Q: What surface of the target does the binder cover?

A: The target is a type III secretion system chaperone from Comamonadaceae. The binder, a 79-residue minibinder, lays two helices across a largely hydrophobic patch formed by target helices, a strand and neighbouring loops, with charged residues around the rim. All structures and binding outcomes here are model outputs, not measurements.

Q: Here is the target sequence: MSLSDAHSSSTLPLEALVGQPQDAMPDVMAHLAAVEVESAQRFAALMPRVVRKALADADPAAVEQAIADGGFVLNDSTVVMRHNTENDQIEFFCDVGLPEPHALEASYRIALEINLCRTYPGITLGVHPESSRLVATTSIHSLLVGDDEVCLNVLELLTRQVGLLRDSQAIPLQVEV

And here is the starting binder: MSFLNEEEFDELEELTYELMAATIGSAIKRLPKRKKEREERGEDEIDPEDMILERALLHFLQQYLDLLDFLQYMRMRRQ

Modelled complex:
Amino acid sequence: MSLSDAHSSSTLPLEALVGQPQDAMPDVMAHLAAVEVESAQRFAALMPRVVRKALADADPAAVEQAIADGGFVLNDSTVVMRHNTENDQIEFFCDVGLPEPHALEASYRIALEINLCRTYPGITLGVHPESSRLVATTSIHSLLVGDDEVCLNVLELLTRQVGLLRDSQAIPLQVEV
Amino acid sequence: MSFLNEEEFDELEELTYELMAATIGSAIKRLPKRKKEREERGEDEIDPEDMILERALLHFLQQYLDLLDFLQYMRMRRQ
């Protein structure tokens, strides 16, 4: 027995909400394309400023490489900033580490428990599909980023929470050489 | 085990408050500007993008309110 249909008479189907986009599409599509270009341009300017501020004391060549990569080391953790144009999010990734091989399944289970219980609020743990490393992620809608300091604070809190996770030893991580 | 001292807890709390305040400030500035721009184009309807921005702000703030609670919990466990 399903109660899902009890509300259907007051709920429009997704197709009706989309309507007939061909007839109205040219002006709407031009506007959306302009918004995407503006957002991409804002991120292209923002990311170098954030990296330069985060690495203010670093060698200039390393700073330029970090800008080219979109990634660098902050608080002993490798971080990456990316712009997701599909949902206009600025995405932040922080490497956590590679679990010990004999404890891989248990480590990933603990990571899933951490996500569900929100033991480290503000981050989500994932497994990198190529390296099997644990990665902490968070994001913020680009419209909420009023200045560079927003991103610097997100990065600081992200890397600090990863540090707390590592120090807890809840997940047995391999020692990096 | 205690791996954060009182000053480090205070620092993380301050950063969390500063981040929340900065994102609220961005939203407060952007929403009236976006409404004014729509009115200049002759549009009076609610822009779905503004609803997305407001929801994004609420979810973001809840995330960092939870972090503040976590930091307070960790501080109390030290005692």
């Amino acid at each position: 027995m399903s109660l899902s249909d009890a509300h259907s008479s007051s709920t429009l189907p997704l197709e009706a909400l989309v309507g007939q986009p061909q007839d109205a599409m040219p002006d709407v599509m031009a506007h959306l394309a302009a918004v995407e270009v503006e957002s991409a341009q804002r991120f292209a300017a923002l990311m170098p400023r954030v990296v330069r501020k985060a690495l203010a004391d670093a060698d200039p060549a390393a700073v330029e490489q970090a800008i080219a990569d979109g990634g660098f080391v902050l608080n002993d953790s490798t971080v990456v900033m990316r712009h997701n144009t599909e949902n206009d999010q600025i995405e932040f990734f922080c490497d956590v580490g590679l679990p010990e091989p004999h404890a891989l399944e248990a480590s990933y289970r603990i990571a899933l428990e951490i996500n569900l219980c929100r033991t480290y609020p503000g981050i989500t743990l994932g497994v990198h599909p190529e390296s099997s490393r644990l990665v902490a992620t968070t994001s913020i809608h680009s419209l909420l980023v009023g200045d560079d300091e927003v991103c610097l604070n997100v990065l600081e809190l992200l890397t600090r929470q990863v540090g707390l996770l590592r120090d807890s030893q809840a997940i047995p991580l391999q020692v990096e050489v | 085990m205690s791996f954060l001292n009182e000053e480090e807890f205070d620092e993380l709390e301050e950063l969390t408050y500063e981040l929340m305040a900065a994102t609220i400030g961005s939203a407060i500035k952007r929403l009236p500007k976006r409404k004014k721009e729509r009115e200049e184009r002759g549009e009076d309807e609610i822009d779905p993008e503004d609803m997305i921005l407001e929801r994004a702000l609420l979810h973001f703030l809840q995330q960092y309110l939870d972090l503040l609670d976590f930091l307070q919990y960790m501080r109390m466990r030290r005692q």

Call the best design so far the template. Would L53I bind the target less well than this first template?

A: No, it is predicted to bind about as well. Leu53, in the binder's second helix, rests against the target's Leu143 and Leu144. Isoleucine keeps only the contact with Leu143, but it is similarly large and hydrophobic, which may be enough. The template stays.

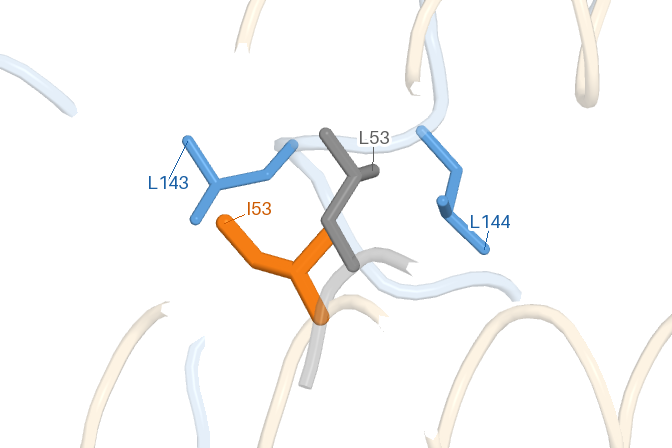
L53I beside the target's Leu143 and Leu144, with the old side chain gray, the new one orange and target residues blue. Dashes in these pictures mark polar contacts in a single prediction; the description keeps to bonds found in a majority of the models.

Q: Relative to the template, is L15E a tighter or a looser binder?

A: Looser, by prediction. Leu15, in the first helix, lies against the target's Glu156 and Leu157, and with glutamate the design has no reliable placement on the target. A negative charge probably suits neither the greasy leucine nor the acidic glutamate. Leu15 is kept.

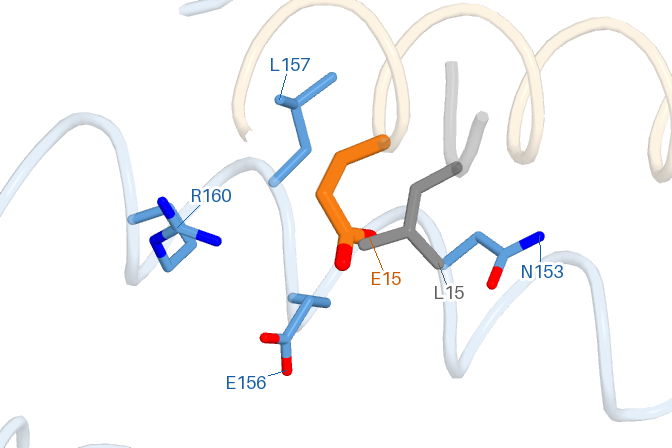
L15E with the target's Asn153, Glu156, Leu157 and Arg160.

Q: Does Q63L bind less or more avidly than the template?

A: Less avidly, the model suggests. Gln63, in the second helix, hydrogen-bonds to the target's Thr138 and the backbone of Gly122. A leucine side chain cannot make those bonds, which may explain why the binding mode becomes uncertain. The mutation is dropped.

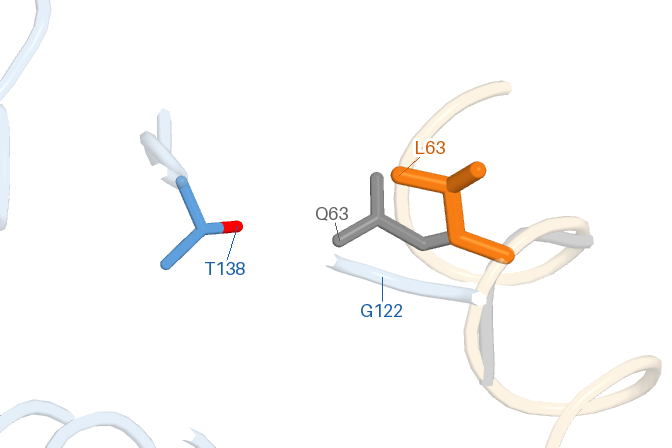
Q63L laid onto the earlier design's pose, with the target's Gly122 and Thr138.

Q: How does L57V alter the interaction?

A: The predicted interaction is diminished. Leu57, in the second helix, meets the target's Leu144, while the valine design finds no dependable position. Valine is shorter and less favorable in a helix, so either reach or helix stability could suffer. Leu57 stays.

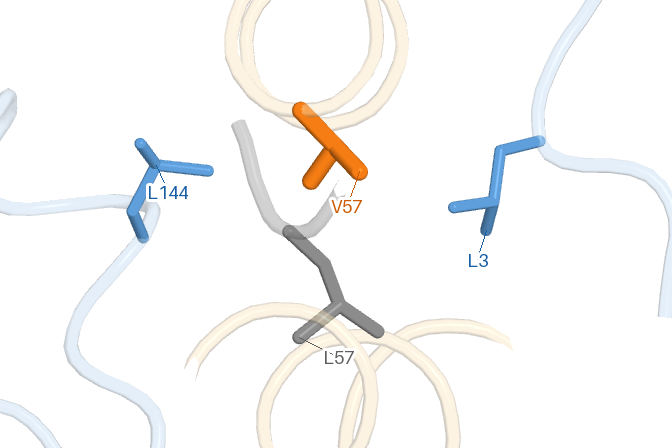
L57V with the target's Leu3 and Leu144.

Q: Suppose L12Q and L15H go in together. What happens to binding?

A: It is expected to decrease. These first-helix leucines cover part of a target helix, Leu12 at Arg160 and Leu15 at Glu156 and Leu157. With both made polar, the model cannot dock the binder with confidence. Lost hydrophobic cover is a plausible cause, as with L15E, but the blame cannot be divided. Neither mutation is kept.

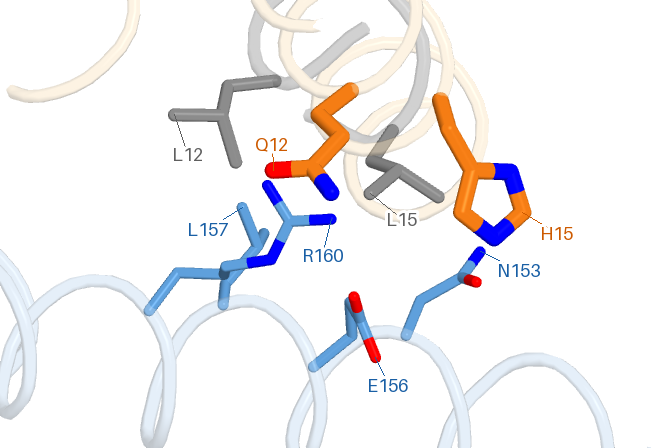
L12Q and L15H laid onto the earlier design's pose, with the target's Asn153, Glu156, Leu157 and Arg160.

Q: Would a design with T16V and A22S bind less well than the template?

A: No, it is predicted to bind better. In the first helix, Thr16 only grazes the target's Leu157, and Ala22 only grazes Val150. Val16, with a methyl in place of a hydroxyl, settles against Leu157, while Ser22 hydrogen-bonds to the target's Asn153. Each seems to match its partner's chemistry, though neither can take the credit alone.

The binder also shifts. Its Glu8, Glu11 and Leu12 gain contacts with the target's Leu164, Arg160 and Gln161, respectively. Its Arg30 moves away from the like charge of the target's Arg42 and stops leaning on Leu143, and its Gln63 loses the bond to Gly122. This design becomes the template.

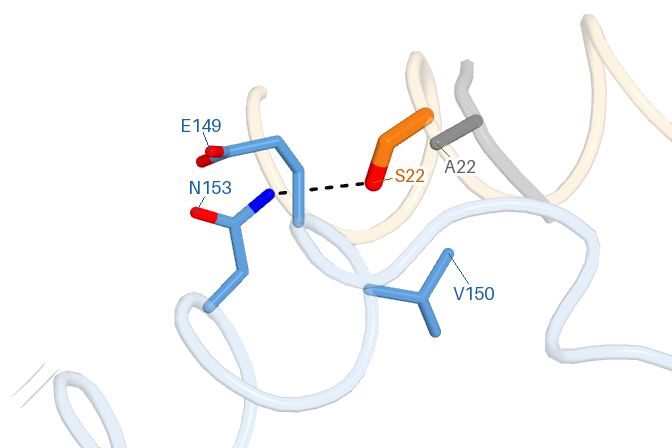
A22S with the target's Glu149, Val150 and Asn153.

Q: Is A56L tighter or looser than this template?

A: Much looser, according to the prediction. Ala56, in the second helix, sits against the target's His141 and Leu144. Leucine touches the same residues, but the binder shifts, and its Glu49 loses contact with the target's Glu38, Arg42 and Leu143. The likely reading is that a snug site has no room for the extra bulk. Ala56 stays.

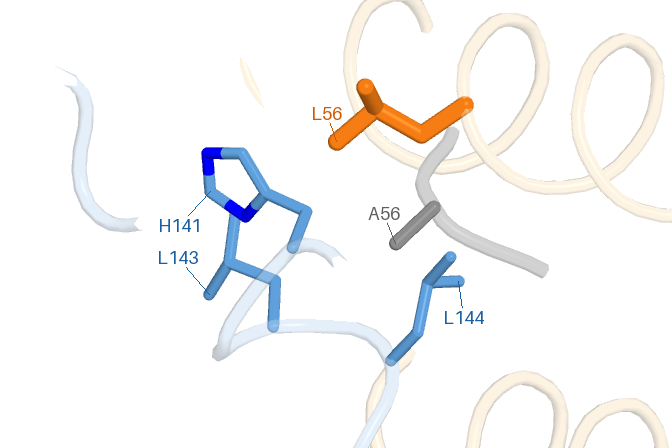
A56L with the target's His141, Leu143 and Leu144.

Q: Does M74L bind less or more avidly?

A: Less avidly, as modelled. Met74, late in the second helix, reaches the target's Thr119, whereas leucine finds no lasting partner. The binder moves, gaining second-helix contacts with the target's His141, Gly122 and Leu157 but losing those just gained by Glu8, Glu11 and Leu12. That rearrangement may matter more than the local loss. The template is unchanged.

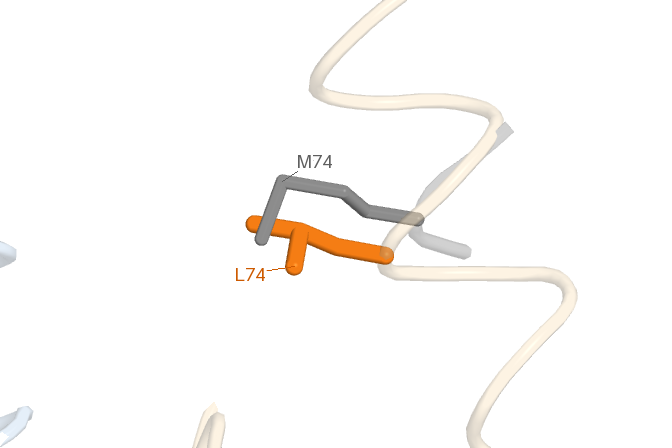
M74L, with the old binder laid onto the new pose and no target residue close enough to be drawn.

Q: How does F70N alter the interaction?

A: It is greatly enhanced in the prediction. Phe70, in the second helix, leans on Arg118 in a target loop, while asparagine only brushes Arg118 and Pro121. The binder's Glu49 also loses both its repulsive approach to the target's Glu38 and its salt bridge with Arg42. These contacts do not explain so large a gain, though a smaller polar residue may suit the loop better than a bulky ring. F70N joins the template.

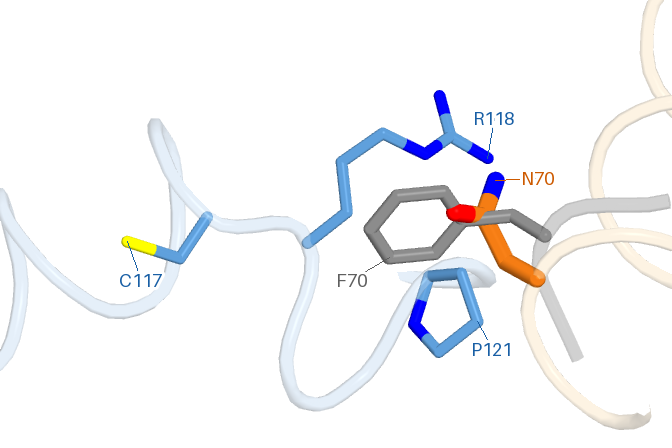
F70N with the target's Cys117, Arg118 and Pro121.

Q: What happens to binding if L67H is introduced?

A: Predicted binding increases. Leu67, one helical turn before Asn70, touches the target's Pro121. Histidine keeps that contact, extends to Arg118 and Gly122, and hydrogen-bonds to the Gly122 backbone. A flat ring with polar nitrogens seems well suited to a loop offering both a proline and free backbone groups.

Elsewhere, the binder's Met1 reaches the target's Glu113, Val16 reaches Pro121, and Ser26 bonds to the backbone of Asp147, while the binder's Leu4 leaves Leu164. This is the new template.

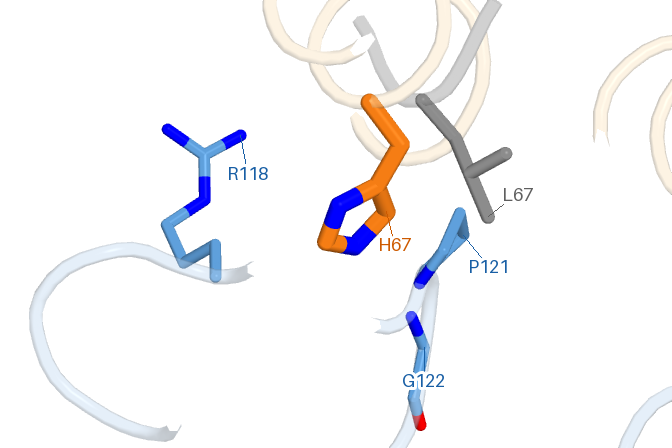
L67H with the target's Arg118, Pro121 and Gly122.

Q: Would F3Y together with K29R bind less well than the template?

A: No, about as well, the model says. At position 3, in the binder's opening loop, tyrosine lies against the target's Ile114 and Ala170 just as phenylalanine does. In the first helix, Arg29 preserves the salt bridge from Lys29 to the target's Asp147. Both mutations are conservative, and the small changes elsewhere bring no net gain. Neither is adopted.

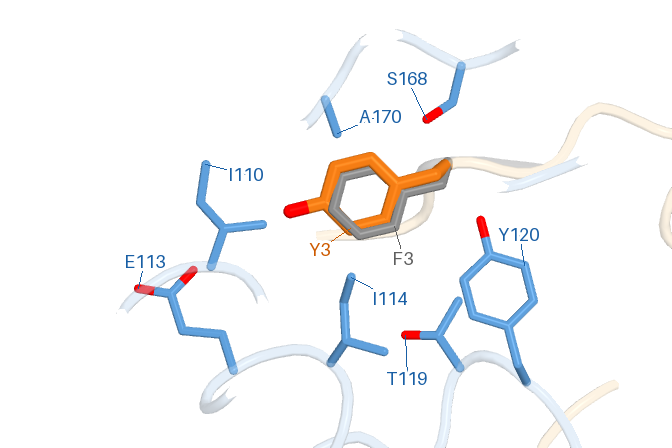
F3Y with the target's Ile110, Glu113, Ile114, Thr119, Tyr120, Ser168 and Ala170.

Q: Is K29R alone tighter or looser?

A: Neither; its predicted affinity is about that of the template. Either positive side chain pairs with the target's Asp147. The binder's Met1 slips off Glu113 and its Leu53 off Leu144, at no evident cost. Lys29 remains.

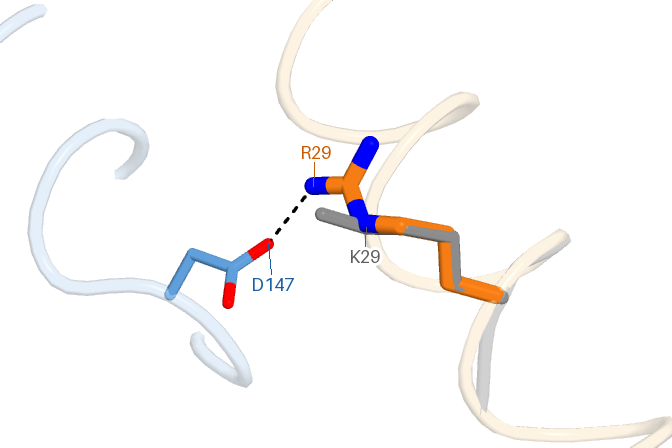
K29R with the target's Asp147.

Q: And does F3Y alone bind less or more avidly?

A: About equally avidly, by prediction. This time tyrosine gives up the contacts with the target's Ile114 and Ala170 and forms no stable replacement. That suggests this loop position contributes little. Phe3 stays.

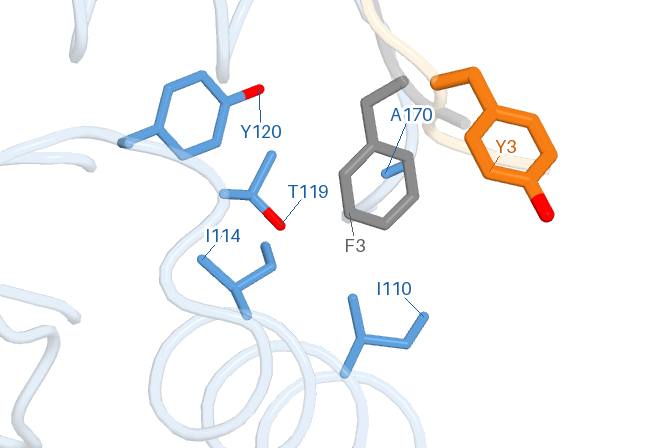
F3Y with the target's Ile110, Ile114, Thr119, Tyr120 and Ala170.

Q: How does pairing F3Y with E18K alter the interaction?

A: It leaves the computed interaction essentially unaltered. Tyr3 now touches the target's Ser168 and Ala170. In the first helix, Lys18 retains the backbone hydrogen bond that Glu18 makes to the target's Asn153, rests against that residue, and adds a salt bridge to Glu156. The charges match, but an exposed ion pair may gain little over contact with water. The template stands.

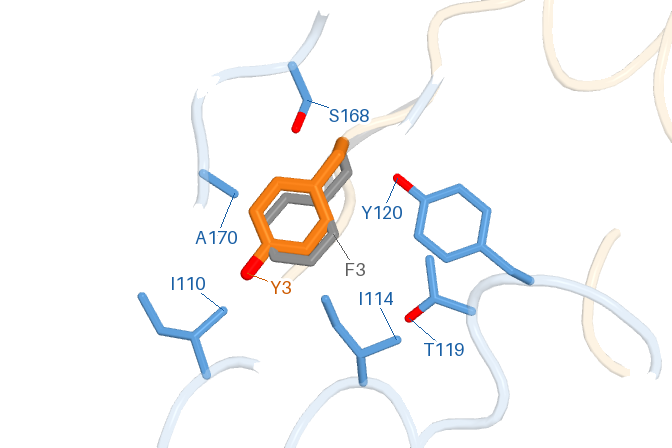
F3Y with the target's Ile110, Ile114, Thr119, Tyr120, Ser168 and Ala170.

Q: Suppose M74L goes into the current template. What happens to binding?

A: It is predicted to stay about the same. Leucine trades methionine's contact with the target's Thr119 for glancing ones with Cys117, Arg118 and Thr119. The earlier shift of the binder does not recur, perhaps because His67 and Asn70 now steady this end of the helix. The effect of a mutation can depend on its template. Met74 is retained.

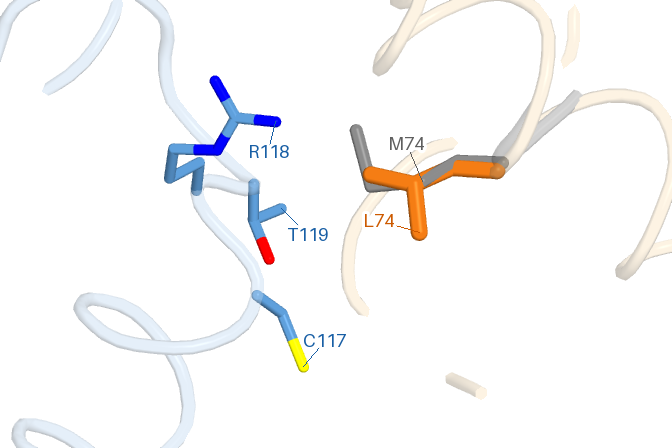
M74L with the target's Cys117, Arg118 and Thr119.

Q: Would L71K bind less well than the template?

A: Yes, far less well in the prediction. Leu71, in the second helix, covers the target's Pro121, while lysine holds on to nothing. Some contacts appear elsewhere, but the binder's Ser26 and Lys29 lose their bonds to the target's Asp147. Replacing hydrophobic cover on the proline with a charge probably unsettles the wider interface. Leu71 stays.

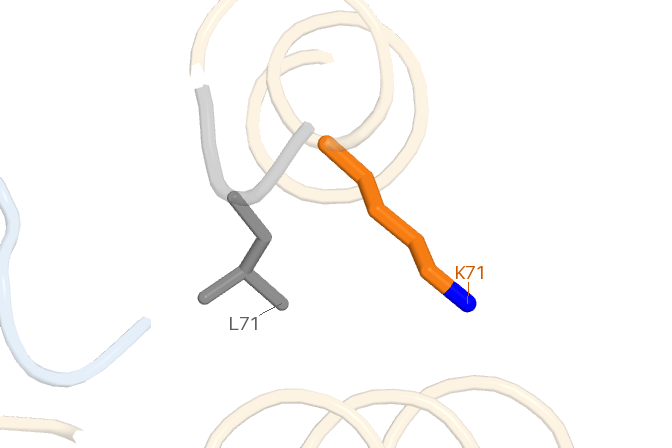
L71K, with the old binder laid onto the new pose and no target residue close enough to be drawn.

Q: Is G25K a tighter or a looser binder?

A: Neither; the modelled affinity is about unchanged. Position 25, in the first helix, has no persistent contact with the target as glycine or lysine, so the added side chain probably sits in solvent. The binder's Phe3 picks up the target's Thr119 without evident benefit. The template is kept.

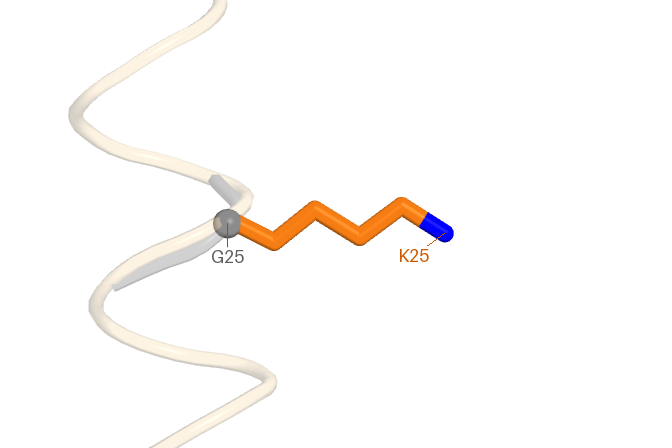
G25K, with no target residue close enough to be drawn.

Q: Which design comes out best overall?

A: The one carrying T16V, A22S, L67H and F70N. It is predicted to bind far better than the start, with a confidently modelled interface in which Asn70 hydrogen-bonds to the backbone of the target's Cys117 and Arg118. Its sequence is: MSFLNEEEFDELEELVYELMASTIGSAIKRLPKRKKEREERGEDEIDPEDMILERALLHFLQQYLDHLDNLQYMRMRRQ

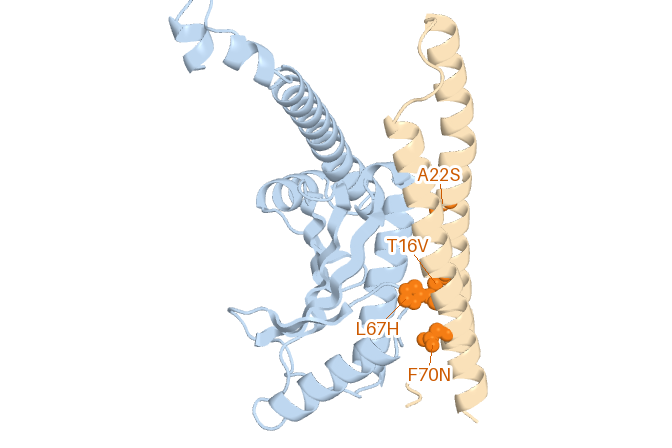
The final complex, with the target pale blue, the binder pale orange and the side chains that differ from the start as orange spheres.

Q: What does this target want from a binder?

A: Along the binder's first helix, the predictions favor hydrophobic side chains at 12, 15, 16 and 19, covering the target helix from Asn153 to Leu164, with a serine at 22 bonding to Asn153. The support for Val16 and Ser22 applies to them as a pair. Lysine or arginine serves at 29, opposite the target's Asp147.

Around the target's Leu144, they favor leucine or isoleucine at binder position 53, a small alanine at 56 and leucine at 57, with Phe60 alongside. At the target loop from Arg118 to Gly122, they favor the binder's His67 and Asn70 for backbone hydrogen bonds, next to a hydrophobic Leu71 on Pro121.

They disfavor charge at binder positions 15 and 71, making 12 and 15 polar together, bulk at 56, valine at 57 and, at least in the starting design, leucine at 63. Leucine at 74 is neutral at best, and the mutations at 3, 18, 25 and 29 bring no predicted gain.